Q: The target is ferrous iron transport protein A from Actinomadura: MVDAPRAANDAPSGNRVDLGALCPGWHTERVGERLLARRLHAPSDYQVECGCLEEIAATSVGELVILCEAQTLLAERVLSAEAIARPRAR

The starting binder is: MNYQELIEKLERLYRLASAPNADLDYAERFLESFKAEVERELKKEPDPYSPDAIKATVILDKIAKIRKIIEKRKAQ

Predicted complex (target, then binder):
């Protein structure tokens, strides 16, 4: 245990430094204690209907990253589903 | 199924799992309850490409990511 002072020195404690790199497809900024992310490209009407948002807010980098990833994944999967499963239009 | 409500629970789970003084056993129990809820809603959707099925799968993917955070912290 004598090496404990060196154990975690080079490991990051969280994902808080590169917001733009961590949230591709989003413009990010810090406003006070909040972190905001806004899509660079507006979601389609169908994507909005399925729950895609233009803007997200969070209180930590890790939270913002998780939320942005969830939104990006939703948008991608909605597009794939629309292309594959379009049996009958209205 | 209300996607905004699922996102709010995902946010709560993340905060439980990442708090400096996290009760990791509680976070894990919250995760399992939330995961079971989402899986139950997913089973109601016979079409895997429906918006509700897609929302559920997105949430389950992020739940799995947060579980890895909890497991890593418990191993420390």
């Amino acid at each position: 245990m004598v090496d404990a002072p060196r154990a975690a020195n080079d490991a990051p404690s969280g994902n808080r430094v590169d917001l733009g790199a961590l949230c591709p497809g989003w413009h990010t900024e810090r406003v006070g204690e909040r972190l905001l992310a806004r899509r660079l490209h507006a979601p389609s009407d169908y994507q909005v209907e399925c729950g895609c948002l233009e803007e997200i807010a969070a209180t930590s980098v890790g939270e913002l990253v998780i939320l942005c990833e969830a939104q990006t994944l939703l948008a991608e999967r909605v597009l794939s589903a629309e292309a594959i499963a379009r049996p009958r239009a209205r | 199924m209300n996607y905004q409500e699922l996102i709010e629970k995902l946010e709560r789970l993340y905060r439980l799992a990442s708090a400096p003084n996290a009760d990791l056993d509680y976070a894990e129990r919250f995760l399992e309850s939330f995961k079971a809820e989402v899986e139950r809603e997913l089973k109601k959707e016979p079409d895997p490409y429906s918006p509700d099925a897609i929302k559920a799968t997105v949430i389950l993917d992020k739940i799995a990511k947060i579980r890895k955070i909890i497991e890593k912290r418990k191993a420390q």

A: All structures and outcomes here are computed predictions, with no experiment to confirm them.

Q: What does Thr57Trp do to the binder?

A: It makes it far less likely to bind, by the model. Thr57, in the binder's third helix, hydrogen-bonds to the target's Arg77. Tryptophan removes that hydroxyl and adds much bulk, either of which could matter, but the candidate cannot be placed reliably on the target.

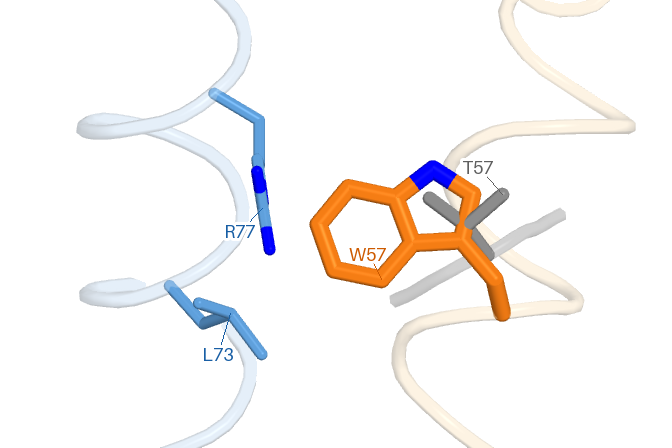
Thr57Trp is shown with the old side chain in gray, the new one in orange, and target residues Leu73 and Arg77 in blue. Dashes in these pictures mark polar contacts in a single prediction; the description keeps to bonds found in a majority of the models.

Q: What about Glu11Tyr, in the first helix?

A: It underperforms the start badly in silico. Glu11 touches the target's Leu67 and lies near the like charge of target Glu63. Tyrosine's contacts are uncertain, but removing the negative charge is apparently not enough when a large ring takes its place.

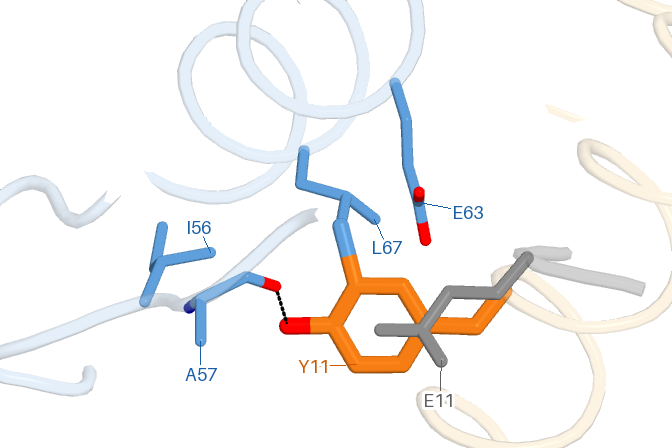
Glu11Tyr is shown with target Ile56, Ala57, Glu63 and Leu67.

Q: And Val58Ile?

A: By the model, binding is much less likely. Val58, in the third helix, nestles against the target's Ala70, Leu73 and Leu74. Isoleucine is only one carbon larger, which suggests a tight space, though there is no trustworthy structure to show a clash.

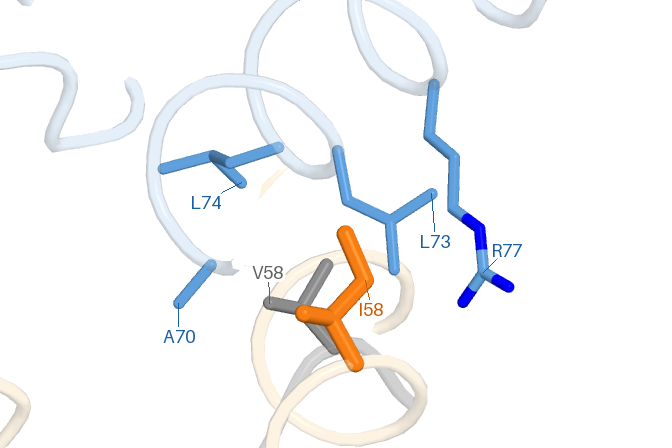
Val58Ile is laid onto the earlier design's pose beside target Ala70, Leu73, Leu74 and Arg77.

Q: How does Thr57Tyr fare?

A: It underperforms the start in silico, and its placement is unclear. Tyrosine has a hydroxyl, but holds it much farther out than the threonine that bonds to target Arg77. Together with tryptophan, it suggests that large aromatics fit poorly here.

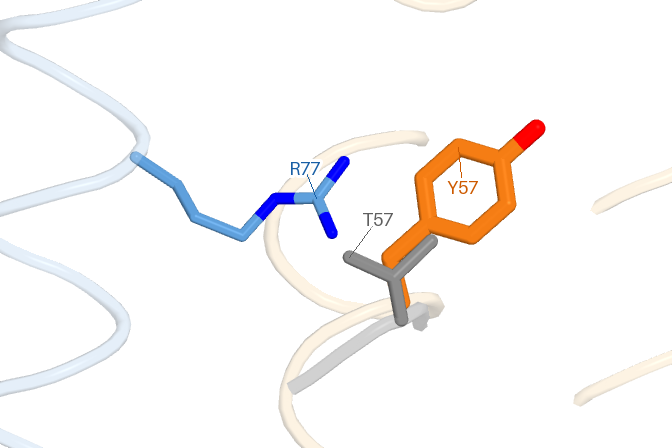
Thr57Tyr appears with target Arg77.

Q: What happens with Tyr14Ser?

A: The candidate is far less likely to bind, by the model. Tyr14, in the first helix, lies across the target's Gly62, Glu63 and Ile66. Serine is probably too small to cover that surface, although its own contacts are unresolved.

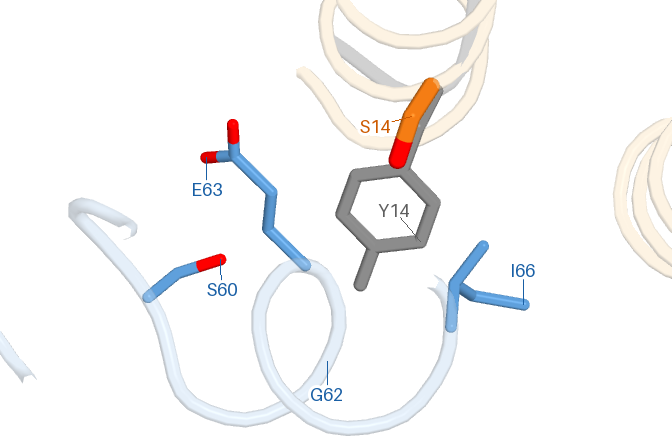
Tyr14Ser is overlaid on the earlier design's pose with target Ser60, Gly62, Glu63 and Ile66.

Q: And Ile7Phe?

A: It outperforms the start by a wide margin in silico and becomes the best design so far. Ile7, in the first helix, only grazes the target's Leu67. Phenylalanine reaches target Leu53, Leu67, Ala70 and Gln71, plausibly filling a largely hydrophobic hollow. The binder's Tyr3 also gains a hydrogen bond to the backbone of target Ala70.

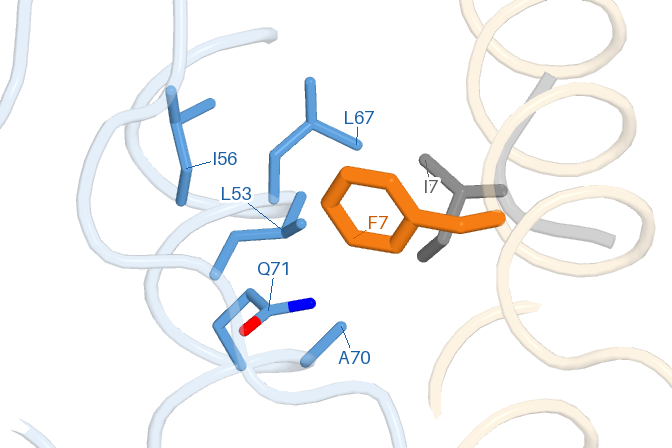
Ile7Phe is shown among target Leu53, Ile56, Leu67, Ala70 and Gln71.

Q: With Phe7 in place, what does Glu11His+Ile54Arg do?

A: The pair underperforms heavily in silico, leaving no dependable picture of the complex. Histidine replaces the glutamate near target Glu63 and Leu67. In the third helix, Ile54 rests against target Arg77 and Val78, where an arginine might meet charge repulsion. Neither mutation can be blamed separately.

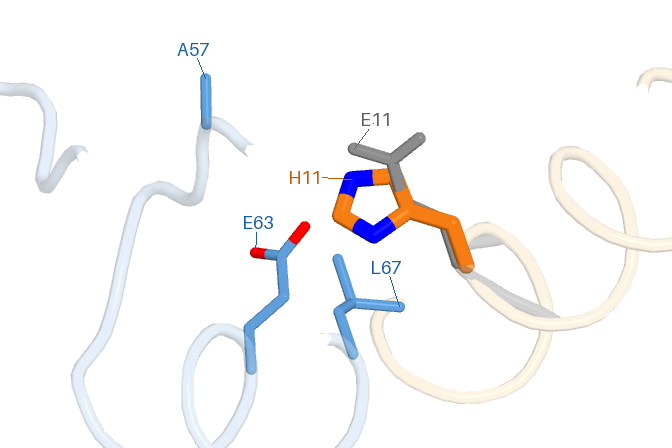
Glu11His is laid onto the earlier design's pose near target Ala57, Glu63 and Leu67.

Q: What about Glu11Arg?

A: This candidate is far more likely to bind, by the model, so Arg11 joins Phe7 in the best design so far. Where glutamate faced a like charge, arginine forms a salt bridge with the target's Glu63. It keeps the contact with target Leu67 and hydrogen-bonds to the backbone of target Ala57. Its positive charge and flexible reach probably supply what tyrosine could not.

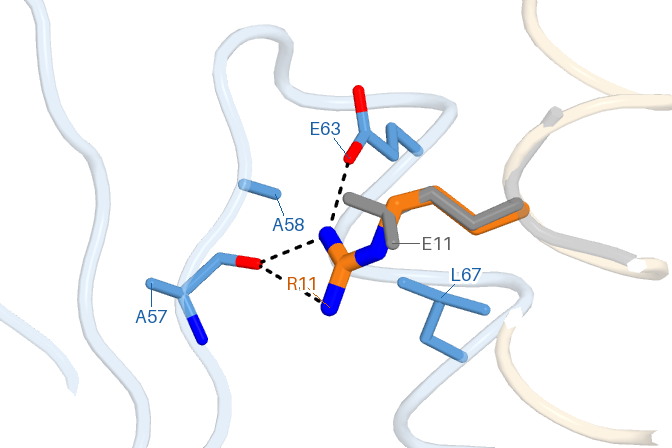
Glu11Arg appears with target Ala57, Ala58, Glu63 and Leu67.

Q: How does Lys62His compare?

A: It performs about the same in silico, and Lys62 stays. This third-helix lysine touches target Ile66 and Ala70 and forms a salt bridge with Glu69. Histidine loses the bridge and the Ile66 contact, but reaches target Leu73 and hydrogen-bonds to the backbone of Ala70. The gains may offset the losses.

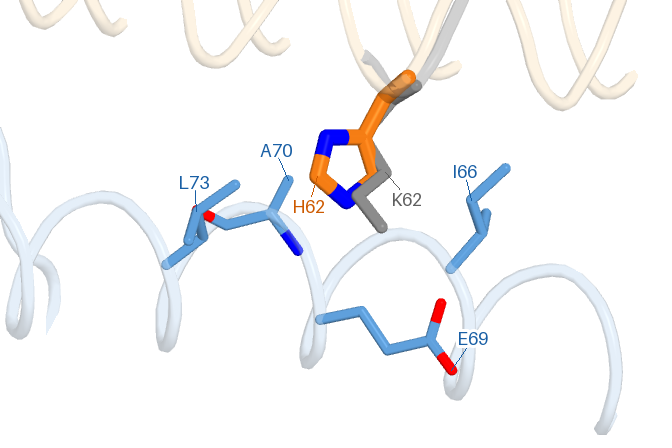
Lys62His is shown beside target Ile66, Glu69, Ala70 and Leu73.

Q: What does the reversal Phe7Ile do?

A: It underperforms the best design so far in silico. The ring meets target Leu53, Ile56, Leu67 and Gln71, whereas isoleucine merely brushes Leu67 and Ala70. Filling this space seems to matter even with Arg11 present, and Phe7 stays.

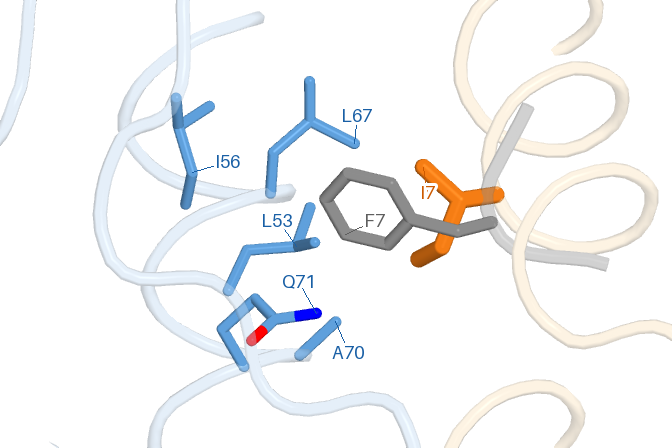
Phe7Ile appears among target Leu53, Ile56, Leu67, Ala70 and Gln71.

Q: And Leu10Trp?

A: Binding becomes far less likely, by the model. Leu10, in the first helix, has only light contact with target Leu67 and Ala70, so lost contacts hardly explain this. Tryptophan might crowd the interface or the binder's own core, but its position is uncertain.

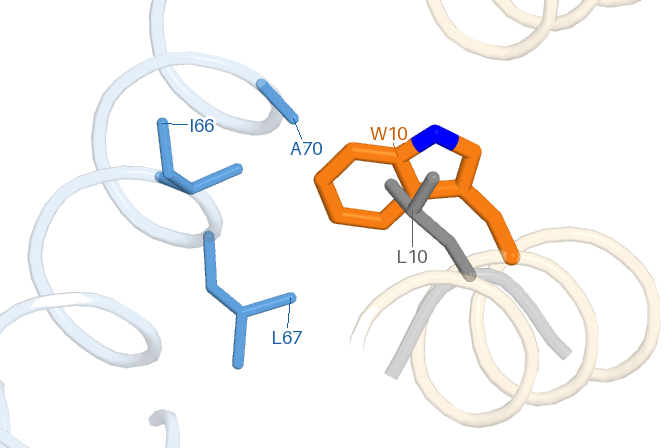
Leu10Trp is shown with target Ile66, Leu67 and Ala70.

Q: What comes of Ile54Val+Asp61Glu?

A: The pair outperforms the best design so far in silico, and both third-helix mutations are carried forward. Valine keeps isoleucine's contacts with target Arg77 and Val78. Glutamate keeps aspartate's salt bridge to Arg77 while losing contact with target Leu73. A longer acid may form the bridge more comfortably, but the contacts do not explain the gain, and neither mutation can take sole credit.

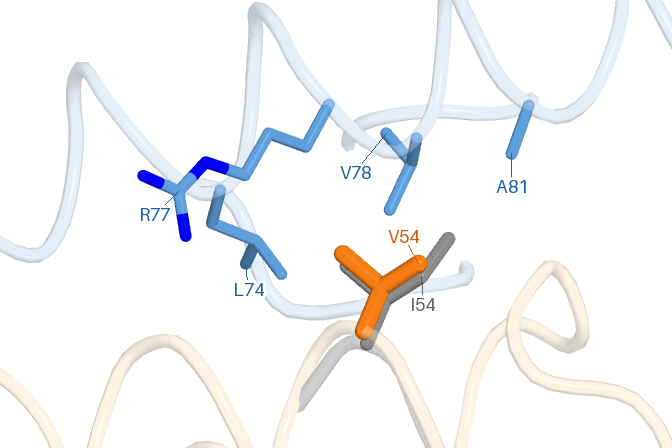
Ile54Val appears beside target Leu74, Arg77, Val78 and Ala81.

Q: How about Arg15Tyr?

A: By the model, that candidate is less likely to bind. Arg15, in the first helix, forms a salt bridge with target Glu63, while tyrosine finds no lasting partner on the target. The binder's Arg11 also loses its close packing against Glu63, suggesting that the two arginines work together around this acid.

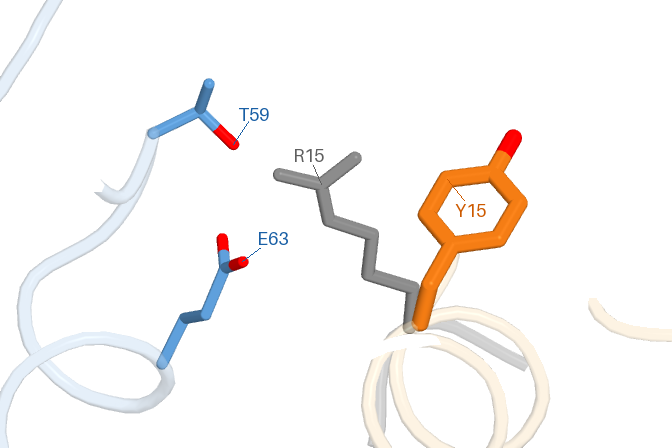
Arg15Tyr is shown with target Thr59 and Glu63.

Q: And Tyr49Phe?

A: Little changes in silico, so Tyr49 remains. From a binder loop, either ring leans against the target's Ala81 and Ile84. The hydroxyl seems to add little on this nonpolar patch.

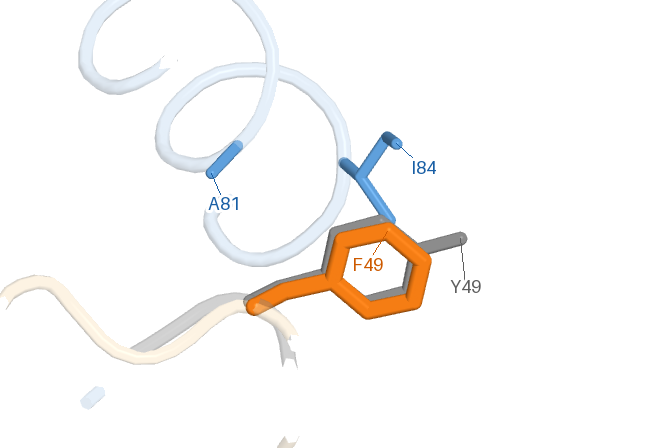
Tyr49Phe appears with target Ala81 and Ile84.

Q: What does Val58Tyr+Lys62Leu do?

A: It underperforms sharply in silico. Val58 contacts target Ala70 and Leu73; tyrosine meets Ala70 and Leu74, and hydrogen-bonds to Gln71 and the Ala70 backbone. Leucine at 62 retains only target Ala70, giving up Ile66 and the Glu69 salt bridge.

Elsewhere, the binder's Tyr3 lets go of target Ala70 and Leu74 and bonds to the backbone of target Gly51, while binder Phe7 loses target Ile56. The interface seems to shift at a cost the new hydrogen bonds do not repay, though either mutation could be responsible.

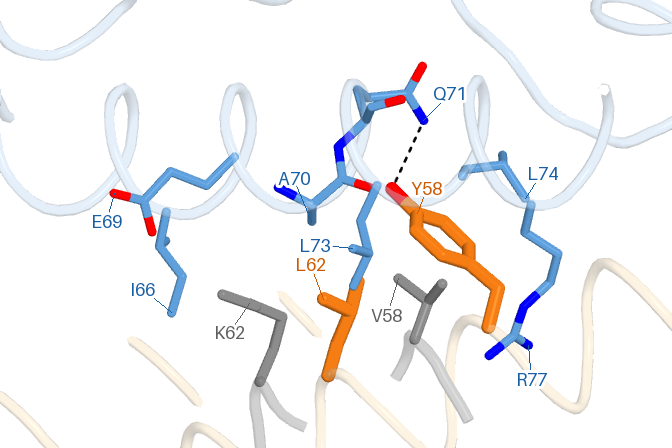
Val58Tyr+Lys62Leu is shown with target Ile66, Glu69, Ala70, Gln71, Leu73, Leu74 and Arg77.

Q: What about Phe7Met+Tyr49Leu?

A: It is about as likely to bind as the best design so far, by the model, and is not kept. Methionine holds target Leu67 and Gln71 but loses Leu53, Ile56 and Ala70. Leucine covers target Ala81 and Ile84 as tyrosine does, so that patch may not need a ring.

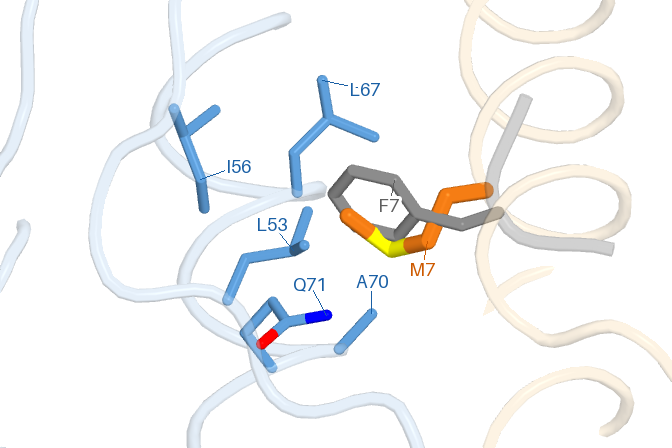
Phe7Met, from the paired mutations, appears with target Leu53, Ile56, Leu67, Ala70 and Gln71.

Q: And Phe7Met alone?

A: It comes out roughly level in silico, and Phe7 stays. Methionine again touches just Leu67 and Gln71 on the target. This suggests that the paired result does not hide a large loss balanced by a large gain.

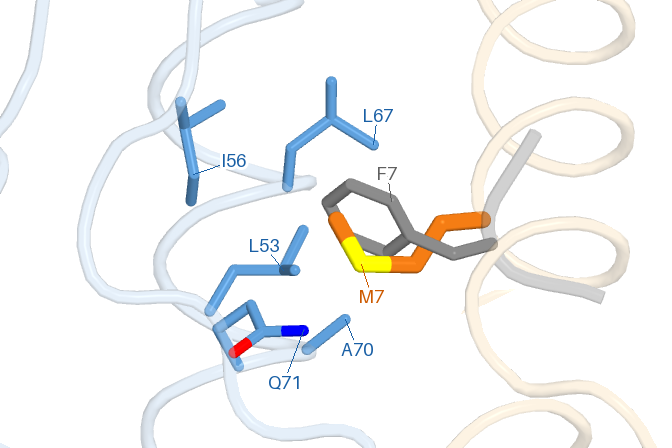
Phe7Met is shown among target Leu53, Ile56, Leu67, Ala70 and Gln71.

Q: How does Phe7Leu fare?

A: By the model, binding is about equally likely, so the design is unchanged. Of the ring's partners, leucine keeps only target Gln71, so contacts alone do not explain why it is tolerated and isoleucine is not. Isoleucine branches right next to the backbone, unlike leucine, methionine or phenylalanine, and that shape may suit this helical site less well.

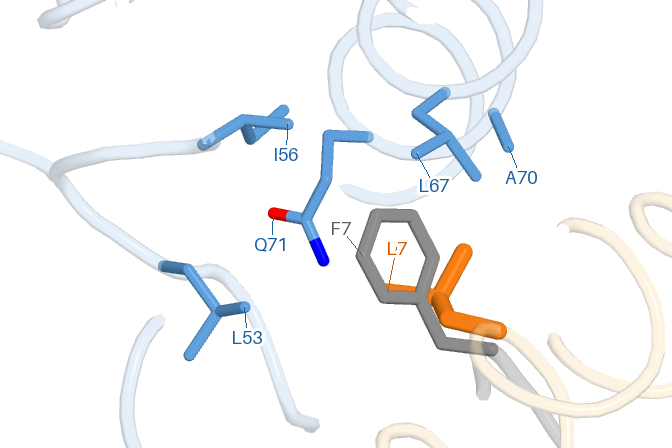
Phe7Leu appears among target Leu53, Ile56, Leu67, Ala70 and Gln71.

Q: And Phe7Leu+Lys55Trp?

A: The pair makes no clear difference in silico and is not carried forward. Leucine here touches only target Leu67. In the third helix, tryptophan trades lysine's contact with target Cys50 for Leu74. The binder's Tyr3 loses Leu74 and its bond to target Ala70 but picks up Cys50, and binder Val58 reaches target Arg77. The contacts appear to be redistributed without net benefit.

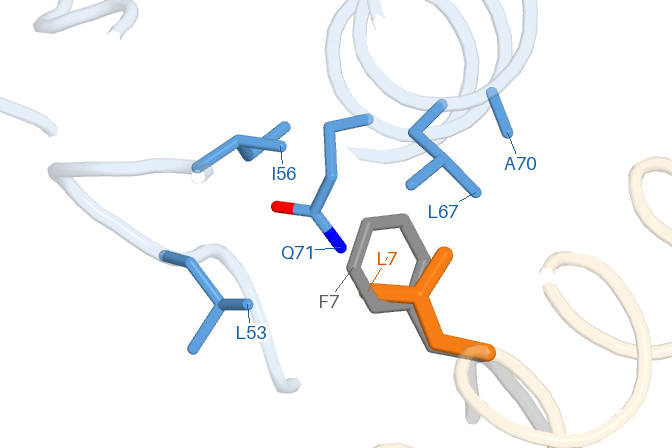
Phe7Leu, from the paired mutations, is shown with target Leu53, Ile56, Leu67, Ala70 and Gln71.

Q: Which design is best overall?

A: The one carrying Ile7Phe+Glu11Arg+Ile54Val+Asp61Glu. It far outperforms the start in silico, and its interface is predicted with confidence. Its sequence is: MNYQELFEKLRRLYRLASAPNADLDYAERFLESFKAEVERELKKEPDPYSPDAVKATVILEKIAKIRKIIEKRKAQ

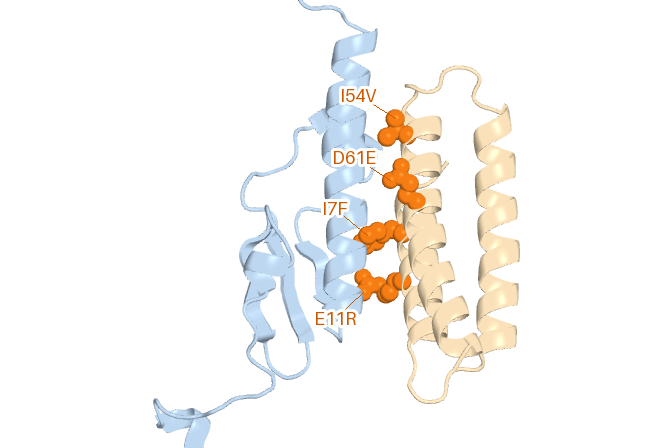
The whole final complex is shown with the target in pale blue, the binder in pale orange, and side chains that differ from the start as orange spheres.

Q: What does this target want from a binder?

A: On the binder's first helix, the predictions favor phenylalanine at 7, facing the patch around target Leu67, with methionine or leucine about as good. They favor arginines at 11 and 15 to pair with target Glu63, and Tyr14 to cover the surface beside it.

On the third helix, they favor compact valines at 54 and 58, an acid at 61 for target Arg77, and lysines at 62 and 65 for target Glu69. However, Val54 and Glu61 are supported only as a pair, Lys65 only by its contacts, and histidine also serves at 62. Binder loop position 49 accepts tyrosine, phenylalanine or leucine against target Ala81 and Ile84.

The predictions argue against isoleucine at binder positions 7 or 58, serine at 14, tyrosine at 11 or 15, tryptophan at 10, and large aromatics at 57.